Side-chain swaps in a minibinder against a Nocardioides DUF402 protein

A surface that mixes aromatic rings with charges of both signs poses a chemical problem: a binder must cover the rings without stranding the charges away from water or a partner. The DUF402 domain-containing protein from Nocardioides presents such a site, built largely from strands and loops, and a helical minibinder of 73 residues is set against it here. All structures and binding effects described are computed, and none is measured.

Target sequence: MSPPDPRPVRVEMSKWGERPHWSFDGLLLGEDEWGDWIGVPAGVLHERPGARFHSAVDTVTLAPCEGWYAATFHAPGIWASVYVDLATPPVWDGDVLRSVDLDLDVVRTSEGRVYVDDEDEFEEHRVAFGYPDEVQAAAREWCGRVHRQVVAGATPYDGHAQRWLDHLAATIGAGCRDRAR

Starting binder: GVEEKKERYKKILEELMKKAKDHFIKEAIYAFLQEAIDNINDKEIQKKELEKLKETLGDDFEDFKDLLEKVFE

Co-folded model of the target and the binder:
């Protein structure tokens, strides 16, 4: 059975306290035991107050069924193969996926090096934005869990996401021909 | 020479990536420097790519300005 046709969705990230952050269009590709997979074709406009960005490569993002993160897997051509944002658990509001970015990131480079990023930003914002203690604890706990999983190459960080990247590429090819883009 | 200039650009990229605090800002910076390296002898392409990066960075450009100017030294 082929997966369902991808569905247009909106991704809306914020910073704590209802502060707008990045937002952009994506395609809900489907779900598996890890959660929902959102594809974003290369060239898609991302906007936040004060900045705009067009993505350089195709990506798929896992909005997990459990956990304080969203994991993005990049097609080749940029410095990172995996970029995991520590965030409040993503939630759907109709066709809009919402999460609050909590600053900490786990990154795997295209060369395979893994590191935790933006710890200084987390320390600054937890005070400045007033993160509740349970939010701080969850961000730190899930940062540690994700970091260990990425270092170990545990699923879904072991190449599992490639099937979703392939699905996105196939979707773009079919849609492009039909819509004269 | 060309190889020395490319190595300097790679060093500048490393410094810029440390300053960037945002997934998509990091991606934009990487894309800019990669294009500058790929077009090491074409200042017009490099300037065009810098203008794209300035638009992307918006208000954040001031945080990166000193390092970005070193690309054109």
């Amino acid at each position: 059975m082929s997966p369902p046709d991808p569905r247009p969705v909106r991704v809306e990230m914020s910073k704590w306290g209802e502060r707008p952050h990045w937002s952009f269009d994506g395609l809900l590709l489907g779900e598996d035991e890890w959660g929902d997979w959102i594809g974003v074709p290369a060239g898609v406009l991302h906007e936040r107050p004060g900045a705009r960005f067009h993505s350089a490569v195709d990506t798929v993002t896992l909005a997990p069924c459990e956990g304080w993160y969203a994991a993005t897997f990049h097609a080749p051509g940029i410095w990172a193969s995996v970029y995991v944002d520590l965030a409040t658990p993503p939630v759907w509001d109709g066709d809009v996926l919402r999460s609050v970015d909590l600053d900490l990131d786990v990154v795997r480079t295209s060369e395979g090096r893994v590191y935790v990023d933006d710890e200084d930003e987390f320390e600054e914002h937890r005070v400045a934005f007033g993160y509740p203690d349970e939010v701080q604890a969850a961000a730190r706990e899930w940062c540690g869990r994700v970091h260990r999983q990425v270092v170990a190459g545990a699923t879904p960080y072991d190449g599992h996401a490639q099937r979703w990247l392939d699905h996105l590429a196939a979707t773009i090819g079919a849609g492009c021909r039909d819509r004269a883009r | 020479g060309v190889e020395e200039k490319k190595e300097r650009y790679k060093k500048i990229l490393e410094e810029l990536m440390k300053k960037a605090k945002d997934h998509f800002i990091k991606e934009a910076i990487y894309a800019f420097l990669q294009e500058a390296i790929d077009n090491i002898n074409d200042k017009e392409i490099q300037k065009k790519e810098l203008e794209k990066l300035k638009e992307t960075l918006g208000d954040d450009f001031e945080d990166f300005k000193d390092l970005l100017e070193k690309v054109f030294e």

Each trial applies its swaps to the parent sequence, meaning the best design so far, and is judged against it. Swaps always refer to the binder, and target residues are identified as such.

Trial 1. In A31→V/T56→S, A31 of helix 2 has no steady target contact, while T56 of helix 3 packs on target F53 and forms a backbone hydrogen bond with target R52. The binder is predicted to bind more tightly, and this variant becomes the parent sequence. V31 grazes target A56, and S56 keeps the backbone bond but leaves target F53. These small changes do not clearly explain the gain, and neither swap can be credited alone.

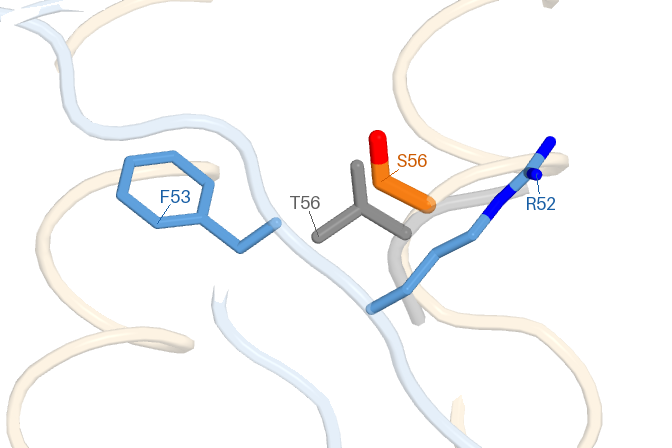
T56→S beside target R52 and F53, with the old side chain gray, the new one orange and target residues blue. The close-ups each come from a single predicted structure, whose polar contacts are dashed; some don't hold up in repeat predictions, and the text doesn't count them.

Trial 2. E27→Q/S56→N alters a helix 2 glutamate that packs on target F53, A56 and I78 and hydrogen-bonds to that alanine's backbone, along with the serine bonded to target R52. When these swaps enter the binder, predicted affinity holds, and the parent sequence stays. Q27 preserves the glutamate's contacts and adds target W79, while N56 keeps the backbone bond and packs on target R52. The charge at position 27 therefore seems dispensable.

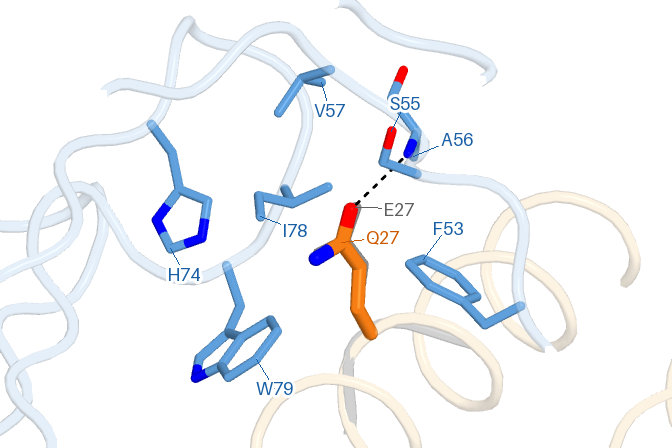
E27→Q among target F53, A56, I78 and W79.

Trial 3. K26→F/E27→S replaces the same glutamate and its neighbour, a lysine that packs on target W79 and Y83 and forms a salt bridge with target D117. The variant behaves in the model as an equivalent of the parent sequence and is not kept. F26 touches only target W79; S27 hydrogen-bonds to that tryptophan and packs on target F53 and I78. Binder M17 loses target W79, and binder H23 loses target T72. The new ring and hydrogen bond may offset these losses.

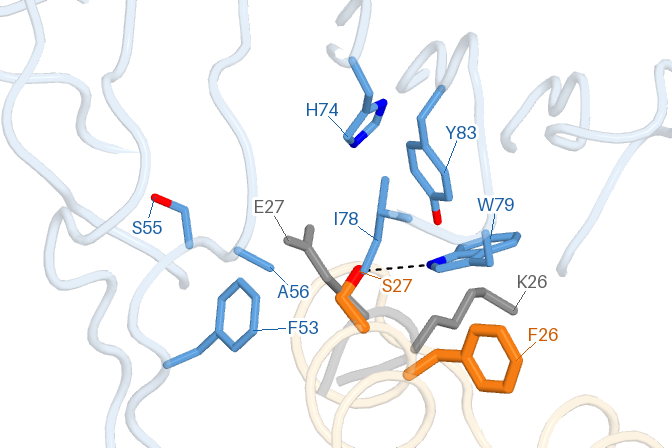
K26→F and E27→S near target F53, I78, W79 and Y83.

Trial 4. D22→R/E27→N pairs another change to the glutamate with one in the loop before helix 2, where D22 packs on target H21 and W22, hydrogen-bonds to the latter and pairs with target R48. Predicted affinity decreases sharply, and the variant is discarded. R22 trades those contacts for a salt bridge with target E121, close to the like charge of target K15, and binder I25 leaves target W22. N27 makes the contacts S27 made, so suspicion falls on the arginine, although it is not tested alone.

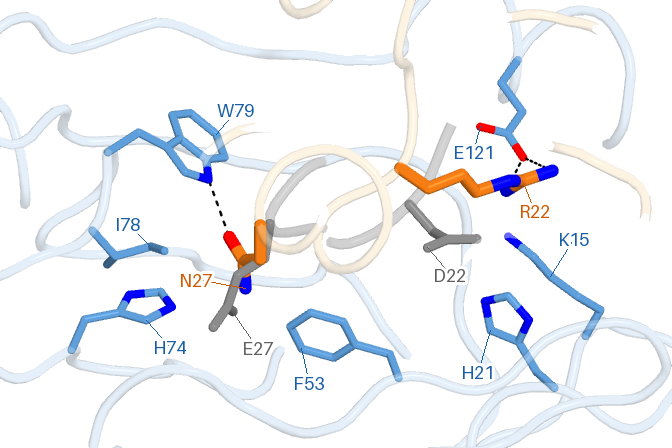
D22→R and E27→N with target K15, H21, F53, W79 and E121.

Trial 5. F24→L/V31→N changes two helix 2 residues: a phenylalanine nestled among the target's W22, F24, H46 and F53, and the valine that grazes target A56. The swaps yield a looser predicted binder and are dropped. L24 no longer reaches target F24, and N31 only brushes target F53, A56 and I78. Binder K21 and K26 gain salt bridges to target D118, without rescuing the design. Leucine may fill this aromatic cluster less well than a flat ring, though the polar N31 could also contribute.

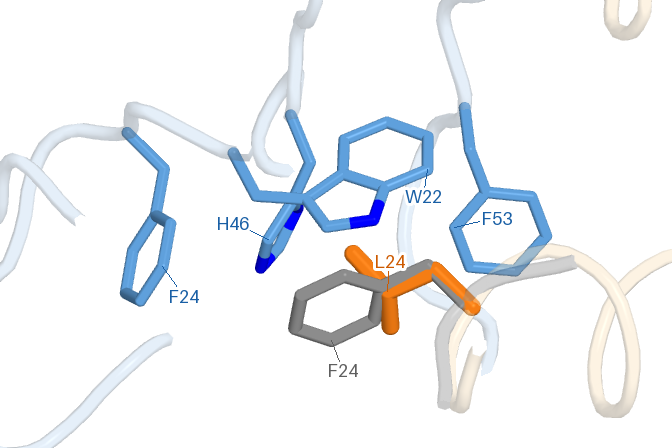
F24→L among the target's W22, F24, H46 and F53.

Trial 6. D22→K/E27→D revisits the aspartate held by target W22 and R48 and the glutamate bonded to target A56. The binder is predicted to bind much like the parent sequence, which remains in place. D27 makes the same contacts as S27 and N27. K22 also lies near target K15, but finds salt bridges with target D101 and D105 and a hydrogen bond to the backbone of target D103. These partners may compensate for those lost, so positive charge alone seems insufficient to explain trial 4.

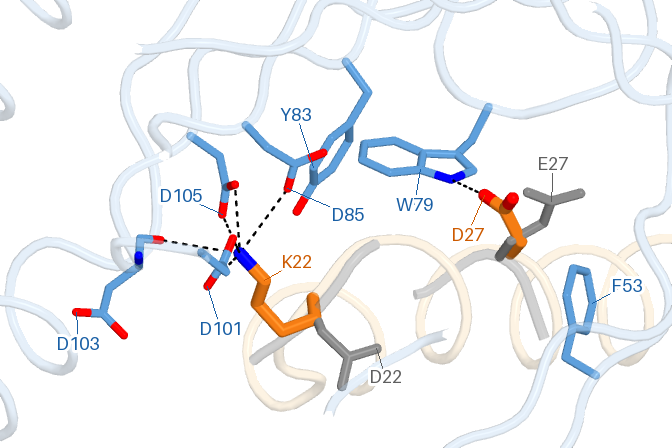
D22→K and E27→D with target F53, W79, D101, D103 and D105.

Trial 7. K26→L/E27→Q removes the lysine's bridge to target D117 and the charge of the glutamate beside target F53. With these swaps, predicted affinity falls, and the parent sequence is retained. Q27 reproduces the glutamate's contacts, L26 packs only on target W79, and binder H23 loses target T72. Since Q27 is tolerated in trial 2, leucine is the likelier cause. Yet F26 accompanies similar losses without penalty, so the missing salt bridge is not a full explanation.

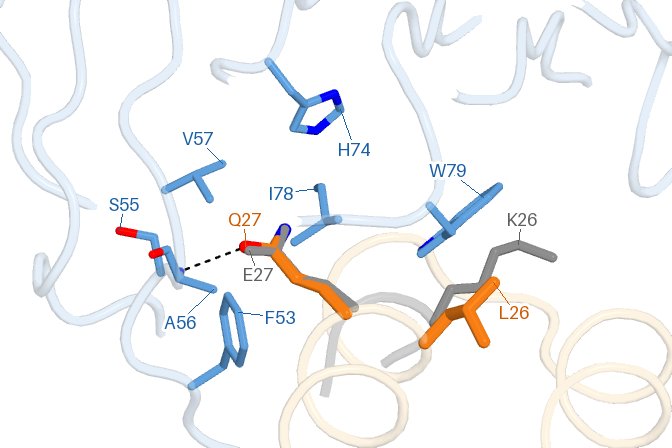
K26→L and E27→Q near target F53, A56, I78 and W79.

Trial 8. M17→W/F24→W enlarges a helix 1 methionine resting on target W79 and the phenylalanine in the target's aromatic cluster. The variant is computed to be equivalent to the parent sequence and is set aside. W17 still packs on target W79, and W24 on target W22, H46 and F53. Like leucine, W24 misses target F24, suggesting that ring size or shape matters more than that particular contact.

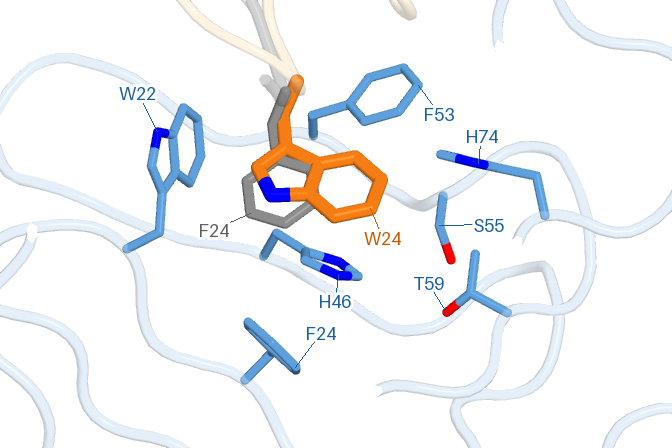
F24→W with the target's W22, F24, H46 and F53.

Trial 9. K26→E/D59→G reverses the charge paired with target D117 and removes a helix 4 side chain whose backbone hydrogen-bonds to target G50. Predicted affinity is maintained, leaving the parent sequence unchanged. E26 stays on target W79 and hydrogen-bonds to target Y83, which may offset its proximity to the negative target D117. G59 only skims target G50. Neither original polar link appears essential.

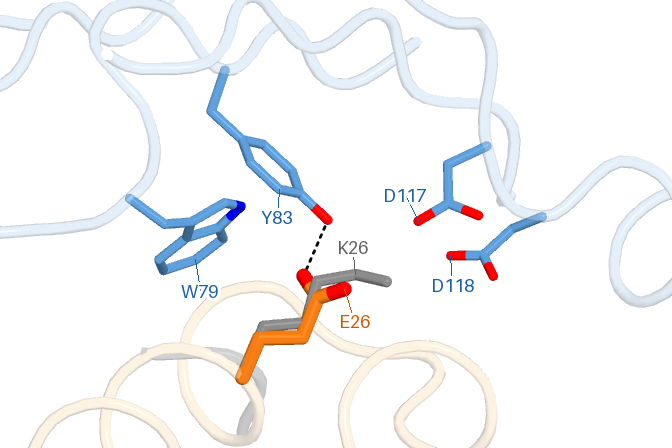
K26→E near target W79, Y83, D117 and D118.

Trial 10. A20→E/D60→I affects a loop alanine that grazes target D118 and a helix 4 aspartate paired with target R48. The swaps yield a predicted equivalent of the parent sequence and are not adopted. E20 has no steady contact, and I60 lightly touches target R48, G50 and A51. The lost salt bridge may be worth little, as is common for ion pairs exposed to water.

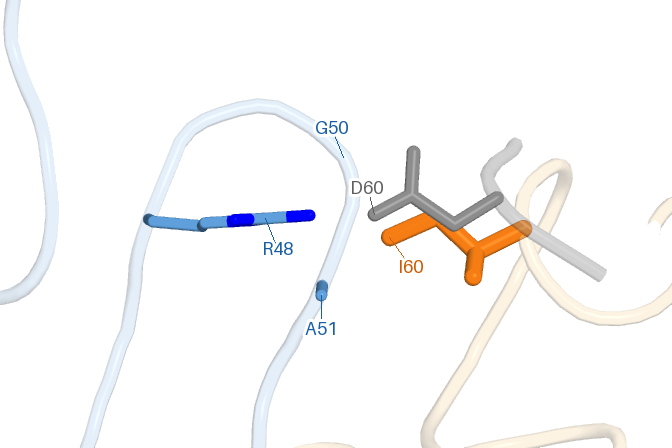
D60→I beside target R48, G50 and A51.

Trial 11. D22→N/F24→W neutralizes the other partner of target R48 and again enlarges the ring lying on target W22, H46 and F53. The binder is expected to bind about as tightly as the parent sequence, which stands. N22 hydrogen-bonds to target H21 and W22, W24 packs as in trial 8, and binder E55 gains a salt bridge with target R52. Hydrogen bonding seems able to stand in for charge at position 22.

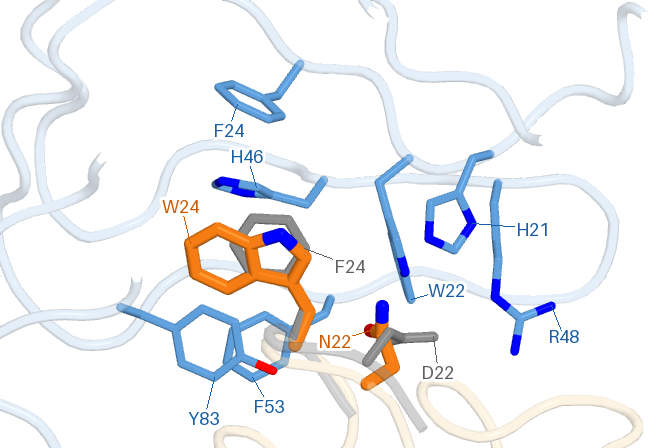
D22→N and F24→W among target H21, W22, H46, R48 and F53.

Trial 12. K26→M/E27→K replaces the lysine on target W79, Y83 and D117 and reverses the charge of the glutamate on target F53, A56 and I78. Predicted affinity falls steeply, and the swaps are rejected. The model cannot place this binder reliably, so no new contacts can be read. One possibility is that lysine, unable to accept a hydrogen bond, fits poorly at position 27, but M26 may share the blame.

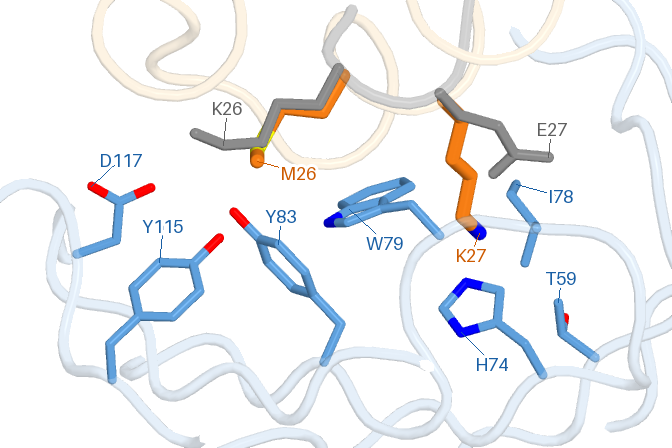
K26→M and E27→K with target H74, I78, W79, Y83 and D117.

Trial 13. Y30→R/L57→E puts charges in place of a helix 2 tyrosine packed on target I78 and W79 and a helix 3 leucine that brushes target G50 and A51. The variant is predicted to be a severely compromised binder and goes no further. Its position on the target is too uncertain to assign contacts. Arginine may cover the hydrophobic loop poorly, or glutamate may disturb the binder's own packing.

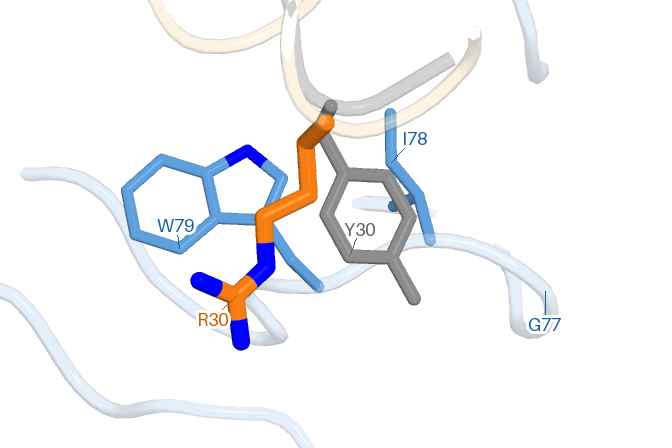
Y30→R beside target G77, I78 and W79.

Trial 14. H23→Q/F24→Y adds a hydroxyl to the ring in the aromatic cluster and replaces a helix 2 histidine that packs on target T72, H74 and Y83 and hydrogen-bonds to the latter two. Predicted affinity is maintained, as is the parent sequence. Q23 retains only packing on target Y83, while Y24 contacts target W22, H46 and F53. The histidine's network thus seems replaceable, and another aromatic residue is accommodated at position 24.

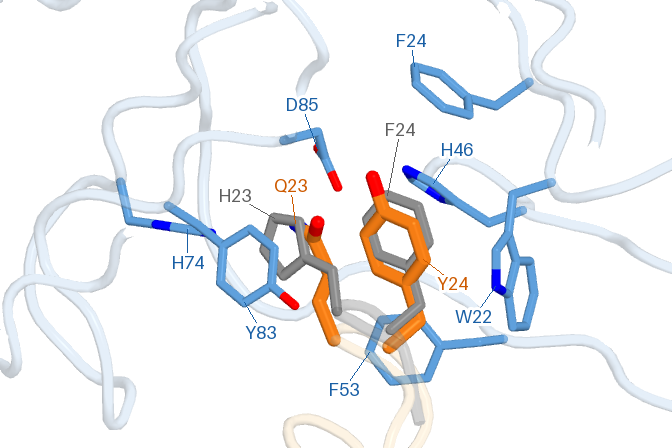
H23→Q and F24→Y among target W22, H46, F53, H74 and Y83.

Trial 15. A20→K/E55→Q changes two peripheral residues, the loop alanine near target D118 and a helix 3 glutamate just touching target R52. The swaps yield a weaker predicted binder and are abandoned. K20 packs on target D120 and forms a salt bridge with it, Q55 has no steady contact, and binder H23 stops packing on target T72 and H74. Q23 lacks that packing too, without penalty, so the contacts leave the decline unexplained.

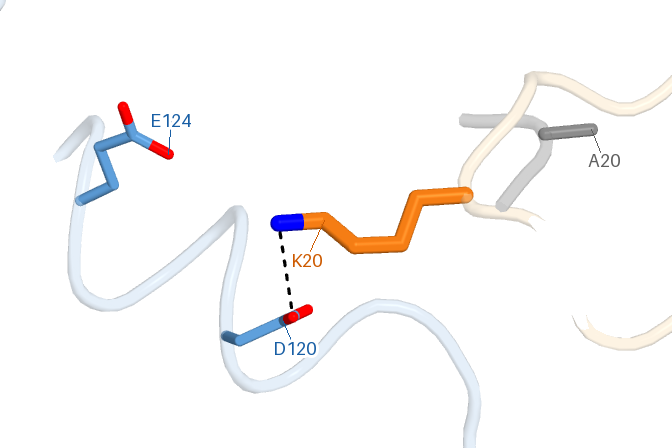
A20→K near target D120 and E124.

Trial 16. K21→L/E27→L substitutes leucine for a loop lysine that pairs with target D120 and packs on target E121, and for the glutamate bonded to target A56. The binder is predicted to bind more loosely, so the parent sequence stays. L21 keeps only target E121, and L27 packs on target F53, I78 and W79 without a hydrogen bond. Losing either polar link could be responsible, since both tolerated and original residues at position 27 make a hydrogen bond, and leucine cannot answer the acidic patch beside position 21.

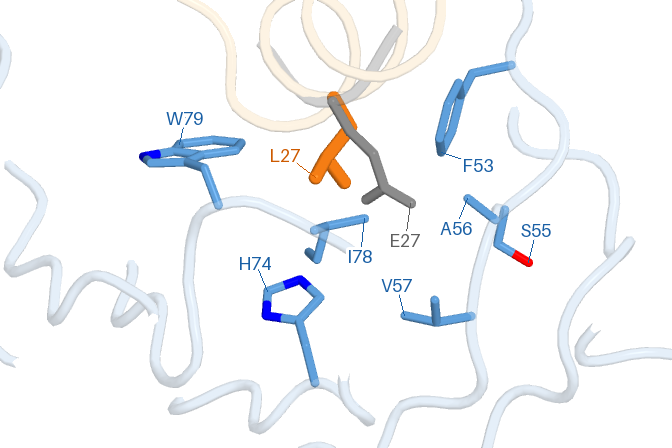
E27→L among target F53, A56, I78 and W79.

Trial 17. H23→K/A28→I replaces the histidine against target T72, H74 and Y83 and enlarges a helix 2 alanine resting on target F53. With these swaps, predicted affinity rises, and the variant becomes the parent sequence. K23 hydrogen-bonds to target T72, packs on target Y83 and D85, and forms a salt bridge with that aspartate. I28 remains on target F53. A newly paired charge and fuller coverage of the ring are both plausible causes, and the trial does not separate them.

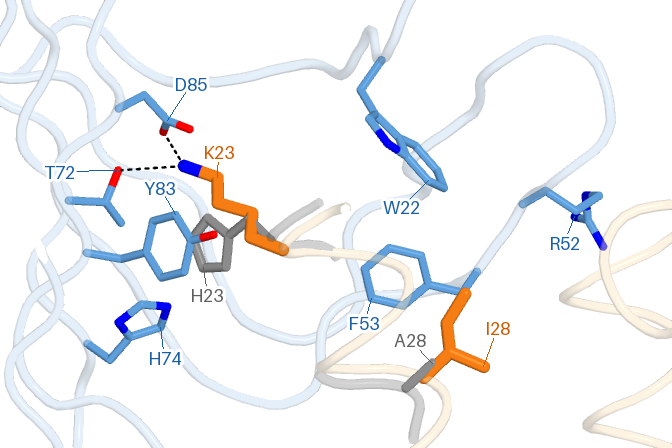
H23→K and A28→I with target F53, T72, H74, Y83 and D85.

The best design overall carries H23→K/A28→I/A31→V/T56→S. It is predicted to bind far better than the starting binder, with a confidently modelled interface.

Final binder: GVEEKKERYKKILEELMKKAKDKFIKEIIYVFLQEAIDNINDKEIQKKELEKLKESLGDDFEDFKDLLEKVFE

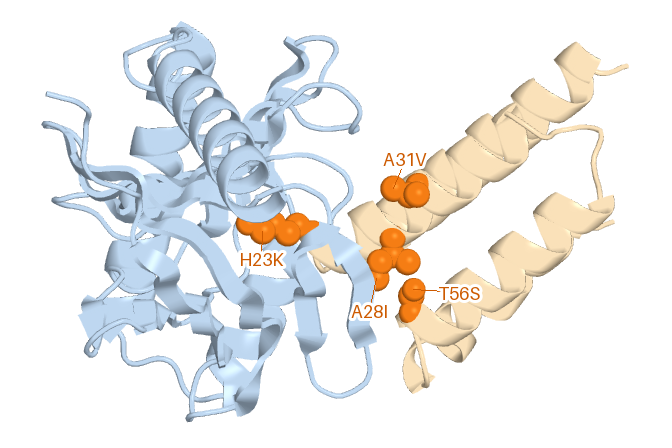
The final complex, with the target pale blue, the binder pale orange and side chains that differ from the start as orange spheres.

The predictions favor an interface carried by helix 2 and the loop before it. On the binder, they favor an aromatic ring at position 24 against target W22, H46 and F53, hydrophobic residues at 25 and 28 on target W22 and F53, and retention of Y30 on target I78 and W79. Lysine at 23 reaches target D85, and lysine at 21 meets target D120. Position 27 suits a polar side chain that hydrogen-bonds to target A56 or W79, while 22 accepts aspartate, asparagine or lysine with suitable partners. Position 26 keeps contact with target W79 as lysine, phenylalanine or glutamate. V31 and S56 accompany a predicted gain, the serine retaining a backbone bond to target R52.

The predictions disfavor designs with leucine at binder positions 21, 24, 26 or 27, or with K20/Q55, and most strongly those with R22/N27, M26/K27 or R30/E57. Because the swaps come in pairs, these cautions apply most securely to the combinations tried.